# Reshaping a minibinder against a clostridial DUF1027 protein

The surface covered by this binder combined a patch of strands bearing charged side chains with flanking helices and loops that offered aromatic and aliphatic ones. It belonged to a DUF1027 domain-containing protein from Clostridium sp., and the binder was a helical miniprotein of 88 residues. All structures and changes in binding described here were computed, and none was measured at the bench.

Target sequence: MKDIIVLNDKKYKIIDNYGNCIKIEEIESFLTSYFDIYDYICGDYAYDRLRLKGFCDKENKNLNKINDIKGYEKYISDLCSYKCKHFLLKKEKTK

Starting binder: SLDKLAEELTKEMMKVIKSKDLEKDLEKVIDSFAKRKGLGVSKKDIKGIAKSIAKLVKKYDVTDEDELKQLVYHFAAPIFNSVLKANQ

Binder helix 4 supplied most of the starting interface, running from target Lys65 and Ile66, past the strand residues around Arg51, to Phe30. Helix 3 met target Tyr75 and Asp78, while helix 1 reached Thr32. Each mutant was built on and compared with the reference, the best design up to that point.

## D61Y + L84F

D61Y + L84F left computed binding about where it was, so the starting design remained the reference. The backbone of binder loop residue Asp61 had hydrogen bonded to target Lys65, which the tyrosine only grazed. On helix 4, Leu84 had rested against target Ser29 and Phe30, and phenylalanine made less contact despite its size. A nearby aromatic partner was apparently not enough to produce ring packing.

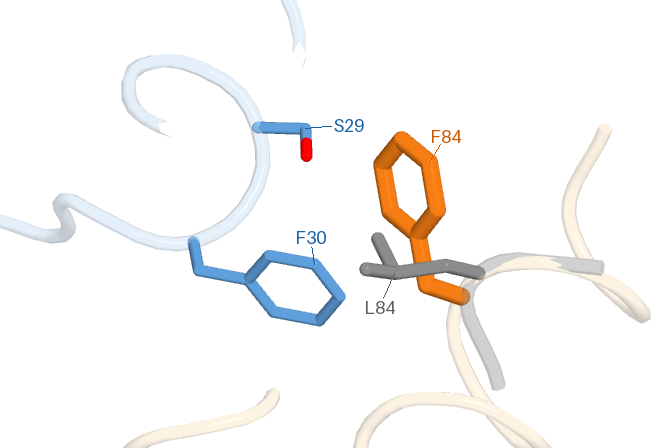
L84F beside target Ser29 and Phe30, with the old side chain gray, the new one orange and target residues blue. Each close-up shows one of several predicted models, with close polar atoms joined by dashes; only those that persist from model to model count as bonds in the text.

## H74A

H74A was predicted to be tolerated, without a gain, and was not kept. His74, midway along binder helix 4, had hydrogen bonded to target Asp44 and Tyr75 and lain against Arg51, Leu52 and Lys53. Alanine retained only faint contact with Arg51 and Leu52. Burying a polar ring costs solvation energy, which may have offset the histidine's bonds, but the contacts alone did not explain the tolerance.

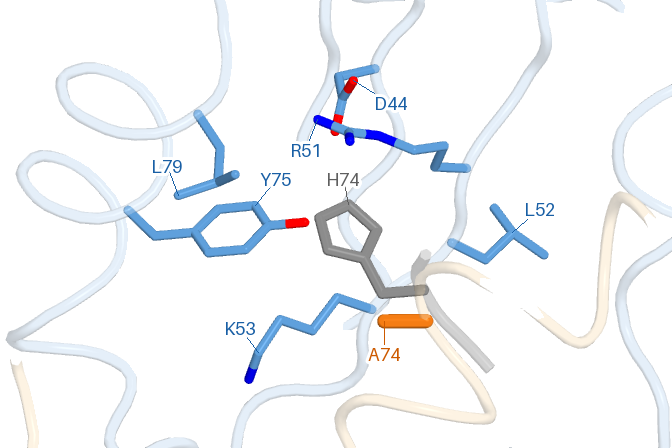
H74A among target Asp44, Arg51, Leu52, Lys53 and Tyr75.

## Q70S

With Q70S, computed binding went up, and this mutant became the reference. Gln70 on helix 4 had hydrogen bonded to target Tyr38 and Asn67 and leaned on Ile66, whereas serine sat against Lys53. Meanwhile binder Glu67 settled onto target Lys65 and Ile66 and bonded to the Lys65 backbone. The shorter side chain may have let this end of the helix seat more comfortably.

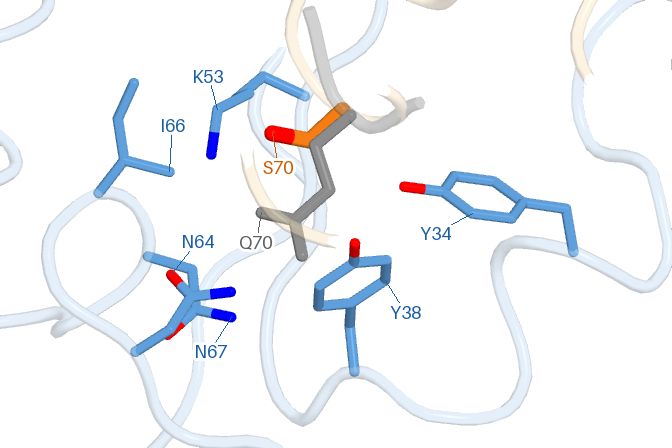
Q70S with target Tyr38, Lys53, Ile66 and Asn67.

## T63I + K69V

The pair T63I + K69V made little difference to the modelled interaction and was dropped. Isoleucine lacked the hydroxyl of binder loop residue Thr63 and lost its hydrogen bond to target Lys65. Valine on helix 4 contacted target Tyr34 as Lys69 had. A hydrogen bond from binder Tyr60 to target Asp78 also disappeared, suggesting that neither polar link was essential.

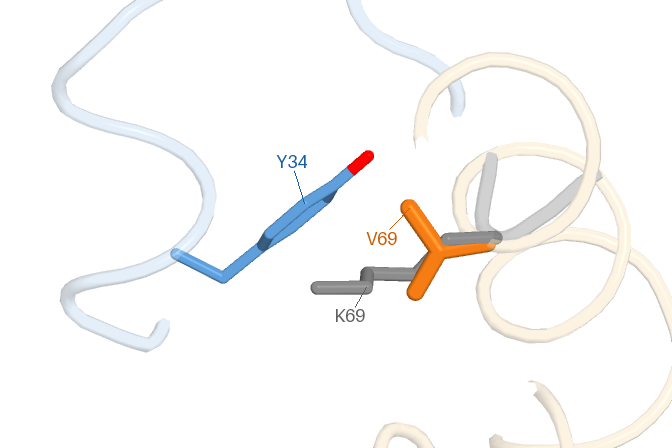
K69V next to target Tyr34.

## E67A + I79V

E67A + I79V, both on helix 4, was predicted to be neutral, and the reference stood. Alanine gave up Glu67's salt bridge and hydrogen bond to target Lys65, keeping only light contact with Asn64 and Ile66. Binder residue 79 skimmed target Arg49 before and after. Salt bridges at a protein surface compete with water, which could explain why this one seemed expendable.

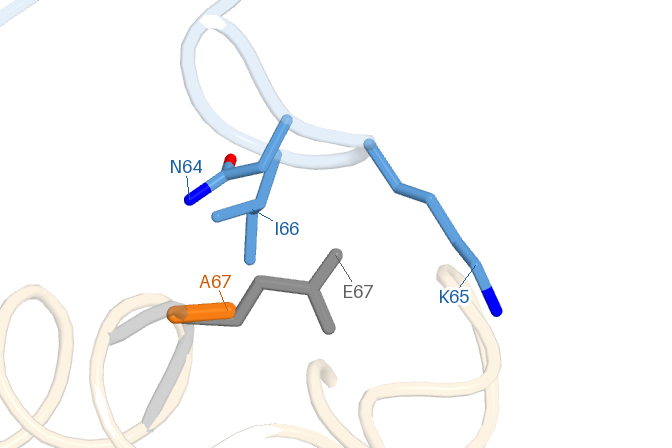
E67A beside target Asn64, Lys65 and Ile66.

## L56M + N81H

The modelled interaction got stronger with L56M + N81H, and both replacements were carried forward. On helix 3, Leu56 had contacted only target Tyr75, while the longer, flexible methionine also reached Asp78 and Leu79. On helix 4, histidine lay against target Phe30 as Asn81 had. Methionine's wider reach was the more visible explanation, although a ring against Phe30 could also have helped, and the pairing left the credit undivided.

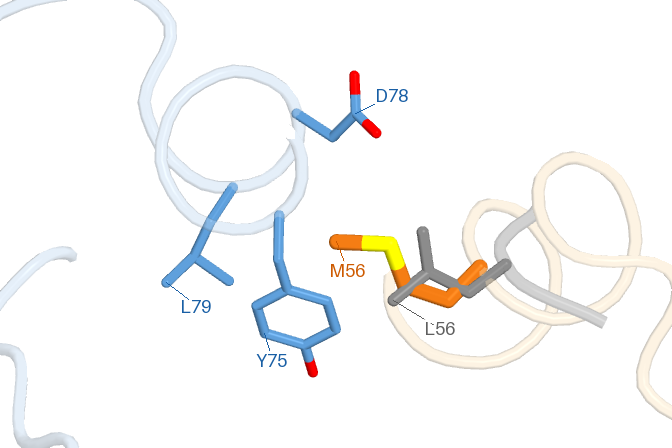
L56M facing target Tyr75, Asp78 and Leu79.

## E67F

E67F was predicted to destabilize the complex severely and was discarded. Glu67 on helix 4 had fitted against target Asn64, Lys65 and Ile66, pairing its charge with the lysine. Phenylalanine kept only Ile66, and the binder shifted, with Met56 and Tyr60 losing their packing against target Tyr75. Since alanine had been tolerated here, the bulky ring was a likelier cause than the missing charge.

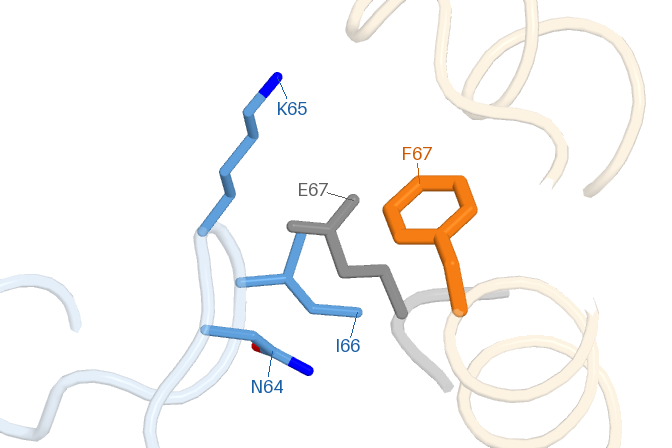
E67F alongside target Asn64, Lys65 and Ile66.

## D3E + M56N

Computed binding went down sharply for D3E + M56N, so neither replacement was retained. On helix 1, glutamate exchanged Asp3's hydrogen bond to target Thr32 for one to Ser33. On helix 3, asparagine made no lasting contact where Met56 had covered target Tyr75, Asp78 and Leu79, and binder Lys59 and Tyr60 also lost contacts with that helix. A short polar amide probably suited this largely hydrophobic patch poorly, though D3E may have shared the blame.

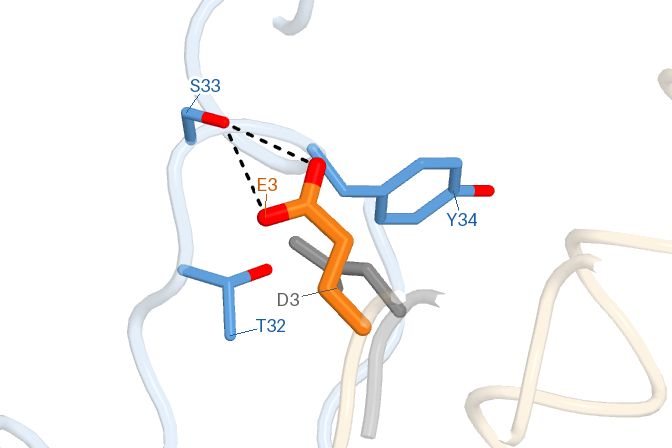
D3E near target Thr32, Ser33 and Tyr34.

## I17V

I17V had no appreciable effect on computed binding and was left behind. This binder loop position made no persistent contact with the target as either isoleucine or valine, so trimming a methyl group had little at the interface to disturb.

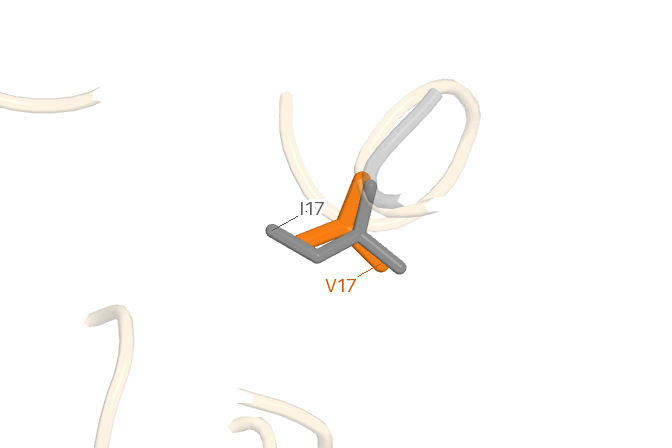
I17V, with no target residue near enough to be drawn.

## S70D + Y73F

S70D + Y73F was predicted to be tolerated, but did not displace the reference. On helix 4, aspartate formed a salt bridge with target Lys53 and contacted Ile66, while phenylalanine kept Tyr73's contact with target Tyr34 and lost Phe35. Elsewhere, binder Asp3 gained hydrogen bonds to target Ser33 and the Tyr34 backbone, and binder Glu67 came off Ile66. The gains and losses may have cancelled.

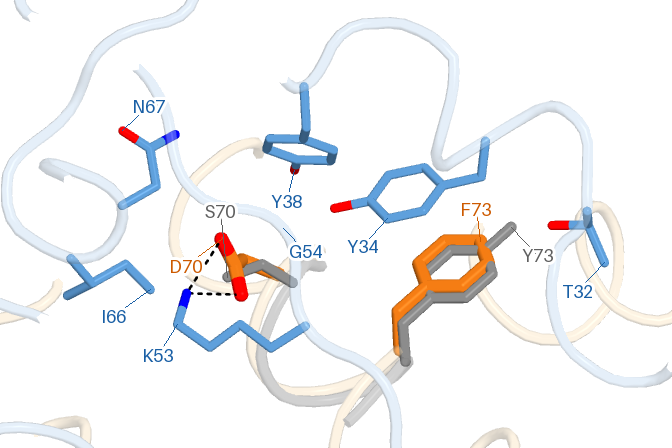
S70D + Y73F with target Tyr34, Tyr38, Lys53 and Ile66.

## D3R + Y60L

D3R + Y60L was predicted to be highly damaging and was not adopted. Arginine reversed the charge at binder position 3 and left target Thr32 for a hydrogen bond to Ser33. On helix 3, Tyr60 had spanned target Ile66 and Tyr75 and bonded to Asp78, but leucine reached only Ile66. The Asp78 bond had been lost harmlessly before, which pointed toward the lost aromatic packing, the charge reversal, or both.

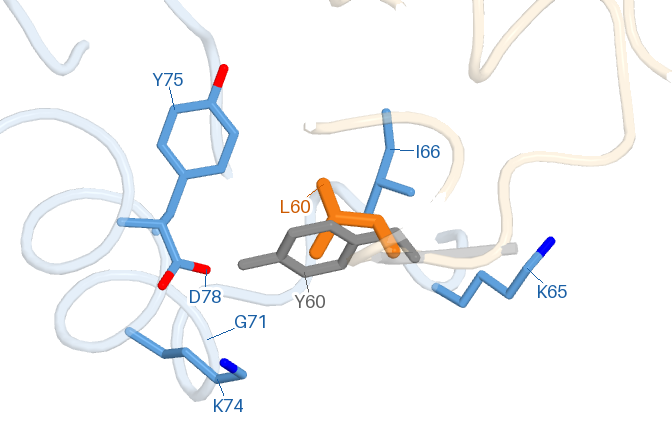
Y60L among target Ile66, Tyr75 and Asp78.

## E67Q + H74F

With E67Q + H74F the modelled interaction got weaker, and the reference was unchanged. Glutamine preserved Glu67's packing but lost its polar links to target Lys65. Further along helix 4, phenylalanine occupied much of His74's site without bonding to target Asp44 or Tyr75, and binder Lys59 and Tyr60 lost contacts with the target. Alanine had been tolerated at each position, so missing bonds seemed an insufficient explanation. A larger, nonpolar ring in this charged site may have unsettled helix 3, though H74F was not tested alone.

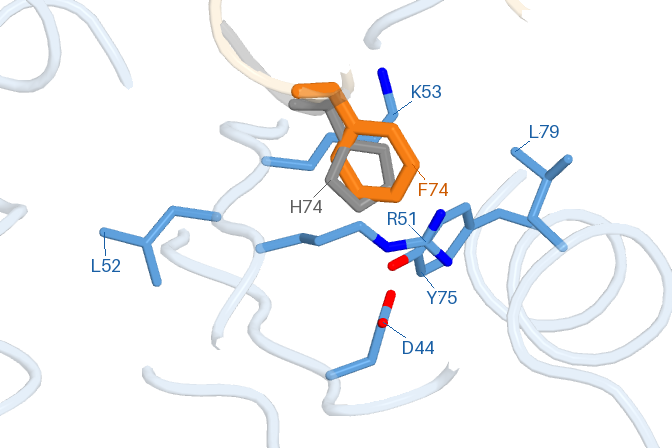
H74F surrounded by target Asp44, Arg51, Leu52, Lys53 and Tyr75.

## K69Q + Y73M

K69Q + Y73M was predicted to stabilize the complex and became the new reference. Both helix 4 positions kept their partners, with glutamine against target Tyr34 and methionine against Tyr34 and Phe35. The visible gain was on helix 1, where binder Asp3 added hydrogen bonds to target Ser33 and the Tyr34 backbone, along with packing against Tyr34. A slimmer residue at 73 or a neutral one at 69 may have let helix 1 approach more closely.

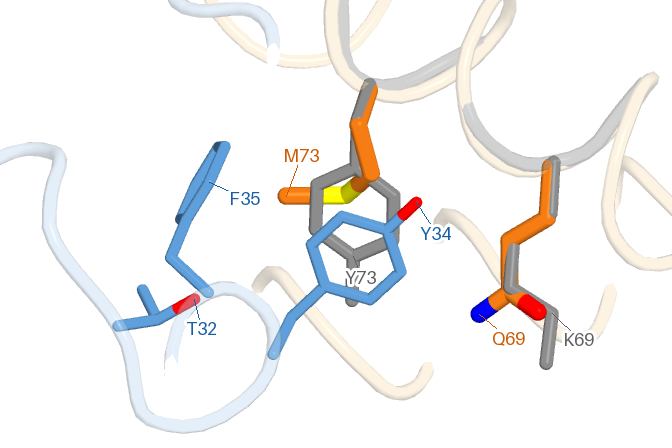
K69Q + Y73M beside target Thr32, Tyr34 and Phe35.

## S70Q + H81N

Computed binding went down with S70Q + H81N, which restored two starting residues on helix 4, so Ser70 and His81 stayed. Glutamine regained target Tyr38, Ile66 and Asn67 and bonded to Lys53, but binder Glu67 lost its bond to the target Lys65 backbone. Asparagine still met target Phe30. The result agreed with the earlier preference for serine, despite glutamine's richer contacts, although losing the histidine may also have mattered.

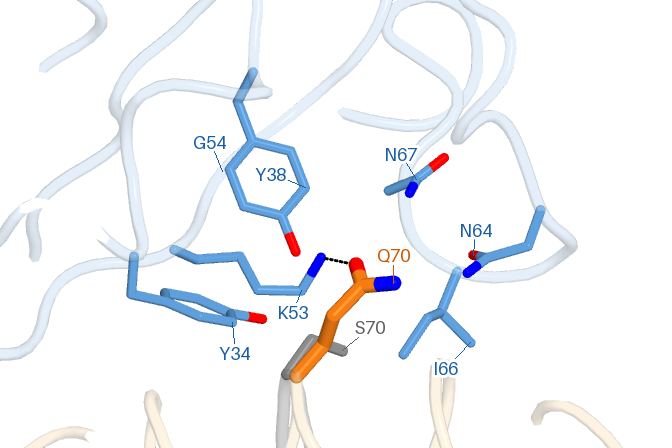
S70Q with target Tyr38, Lys53, Ile66 and Asn67.

## I79V

On its own, I79V left the modelled interaction essentially unchanged and was not taken up. Either side chain at this helix 4 position merely brushed target Arg49, consistent with the neutral result when the same replacement accompanied E67A.

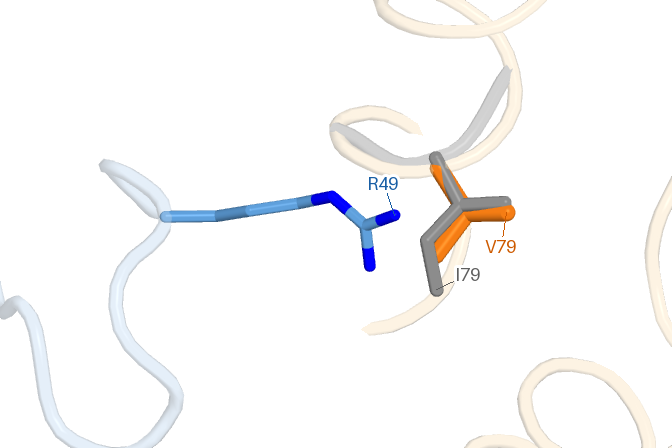
I79V near target Arg49.

## D64E

D64E was predicted to be advantageous and was kept. Neither acid at this binder loop position held a steady contact with the target. Elsewhere, binder Leu2, Ala77 and Phe80 gained packing against target Thr32, Arg51 and Phe30, respectively, while binder Glu67 and Ser70 lost some contacts. The longer side chain may have adjusted the loop leading into helix 4, but no direct contact explained the gain.

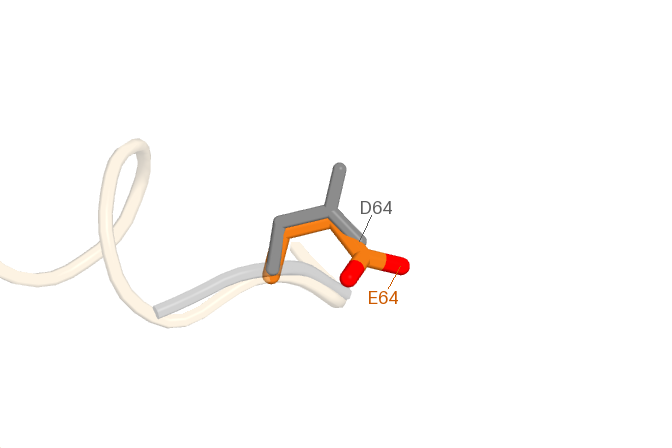
D64E, with no target residue close enough to be shown.

## The final design and what the target wants

That last mutant was the best overall. It carried L56M + D64E + K69Q + Q70S + Y73M + N81H, its computed binding was far above that of the start, and its interface was predicted with confidence.

Final binder: SLDKLAEELTKEMMKVIKSKDLEKDLEKVIDSFAKRKGLGVSKKDIKGIAKSIAKMVKKYDVTEEDELQSLVMHFAAPIFHSVLKANQ

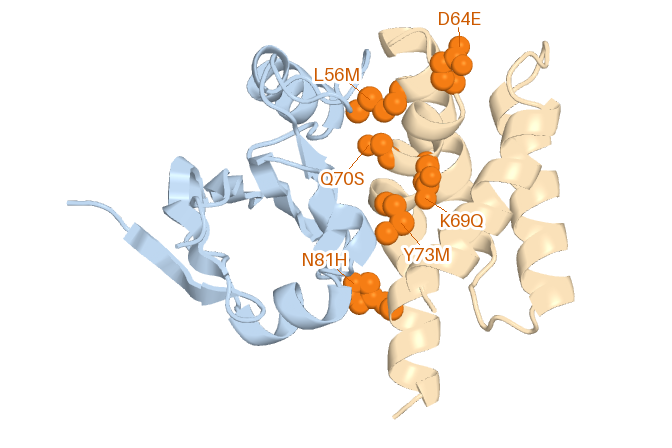
The final complex, with the target pale blue, the binder pale orange and side chains that differ from the start as orange spheres.

The predictions favored a binder that laid helix 4 across the target's strands and held both flanks. On one side, target Ile66, Tyr75 and Leu79 were best served by long hydrophobic or aromatic side chains, binder Met56 and Tyr60. On the other, the preferred combination put binder Gln69 and Met73 against the target's Tyr34 and Phe35 patch, Asp3 against Thr32 to Tyr34, and His81 against Phe30. These preferences came from paired replacements, whereas small Ser70 and the indirectly acting Glu64 each improved computed binding alone.

The models argued against a bulky ring at binder position 67 and, less certainly because they came in pairs, against asparagine at 56, leucine at 60, phenylalanine at 74 and longer charged residues at 3. Binder Glu67 and His74 made extensive contacts, yet each tolerated alanine. For this target, the predictions appeared to favor side chains that let the helices seat well together over those that simply added polar bonds.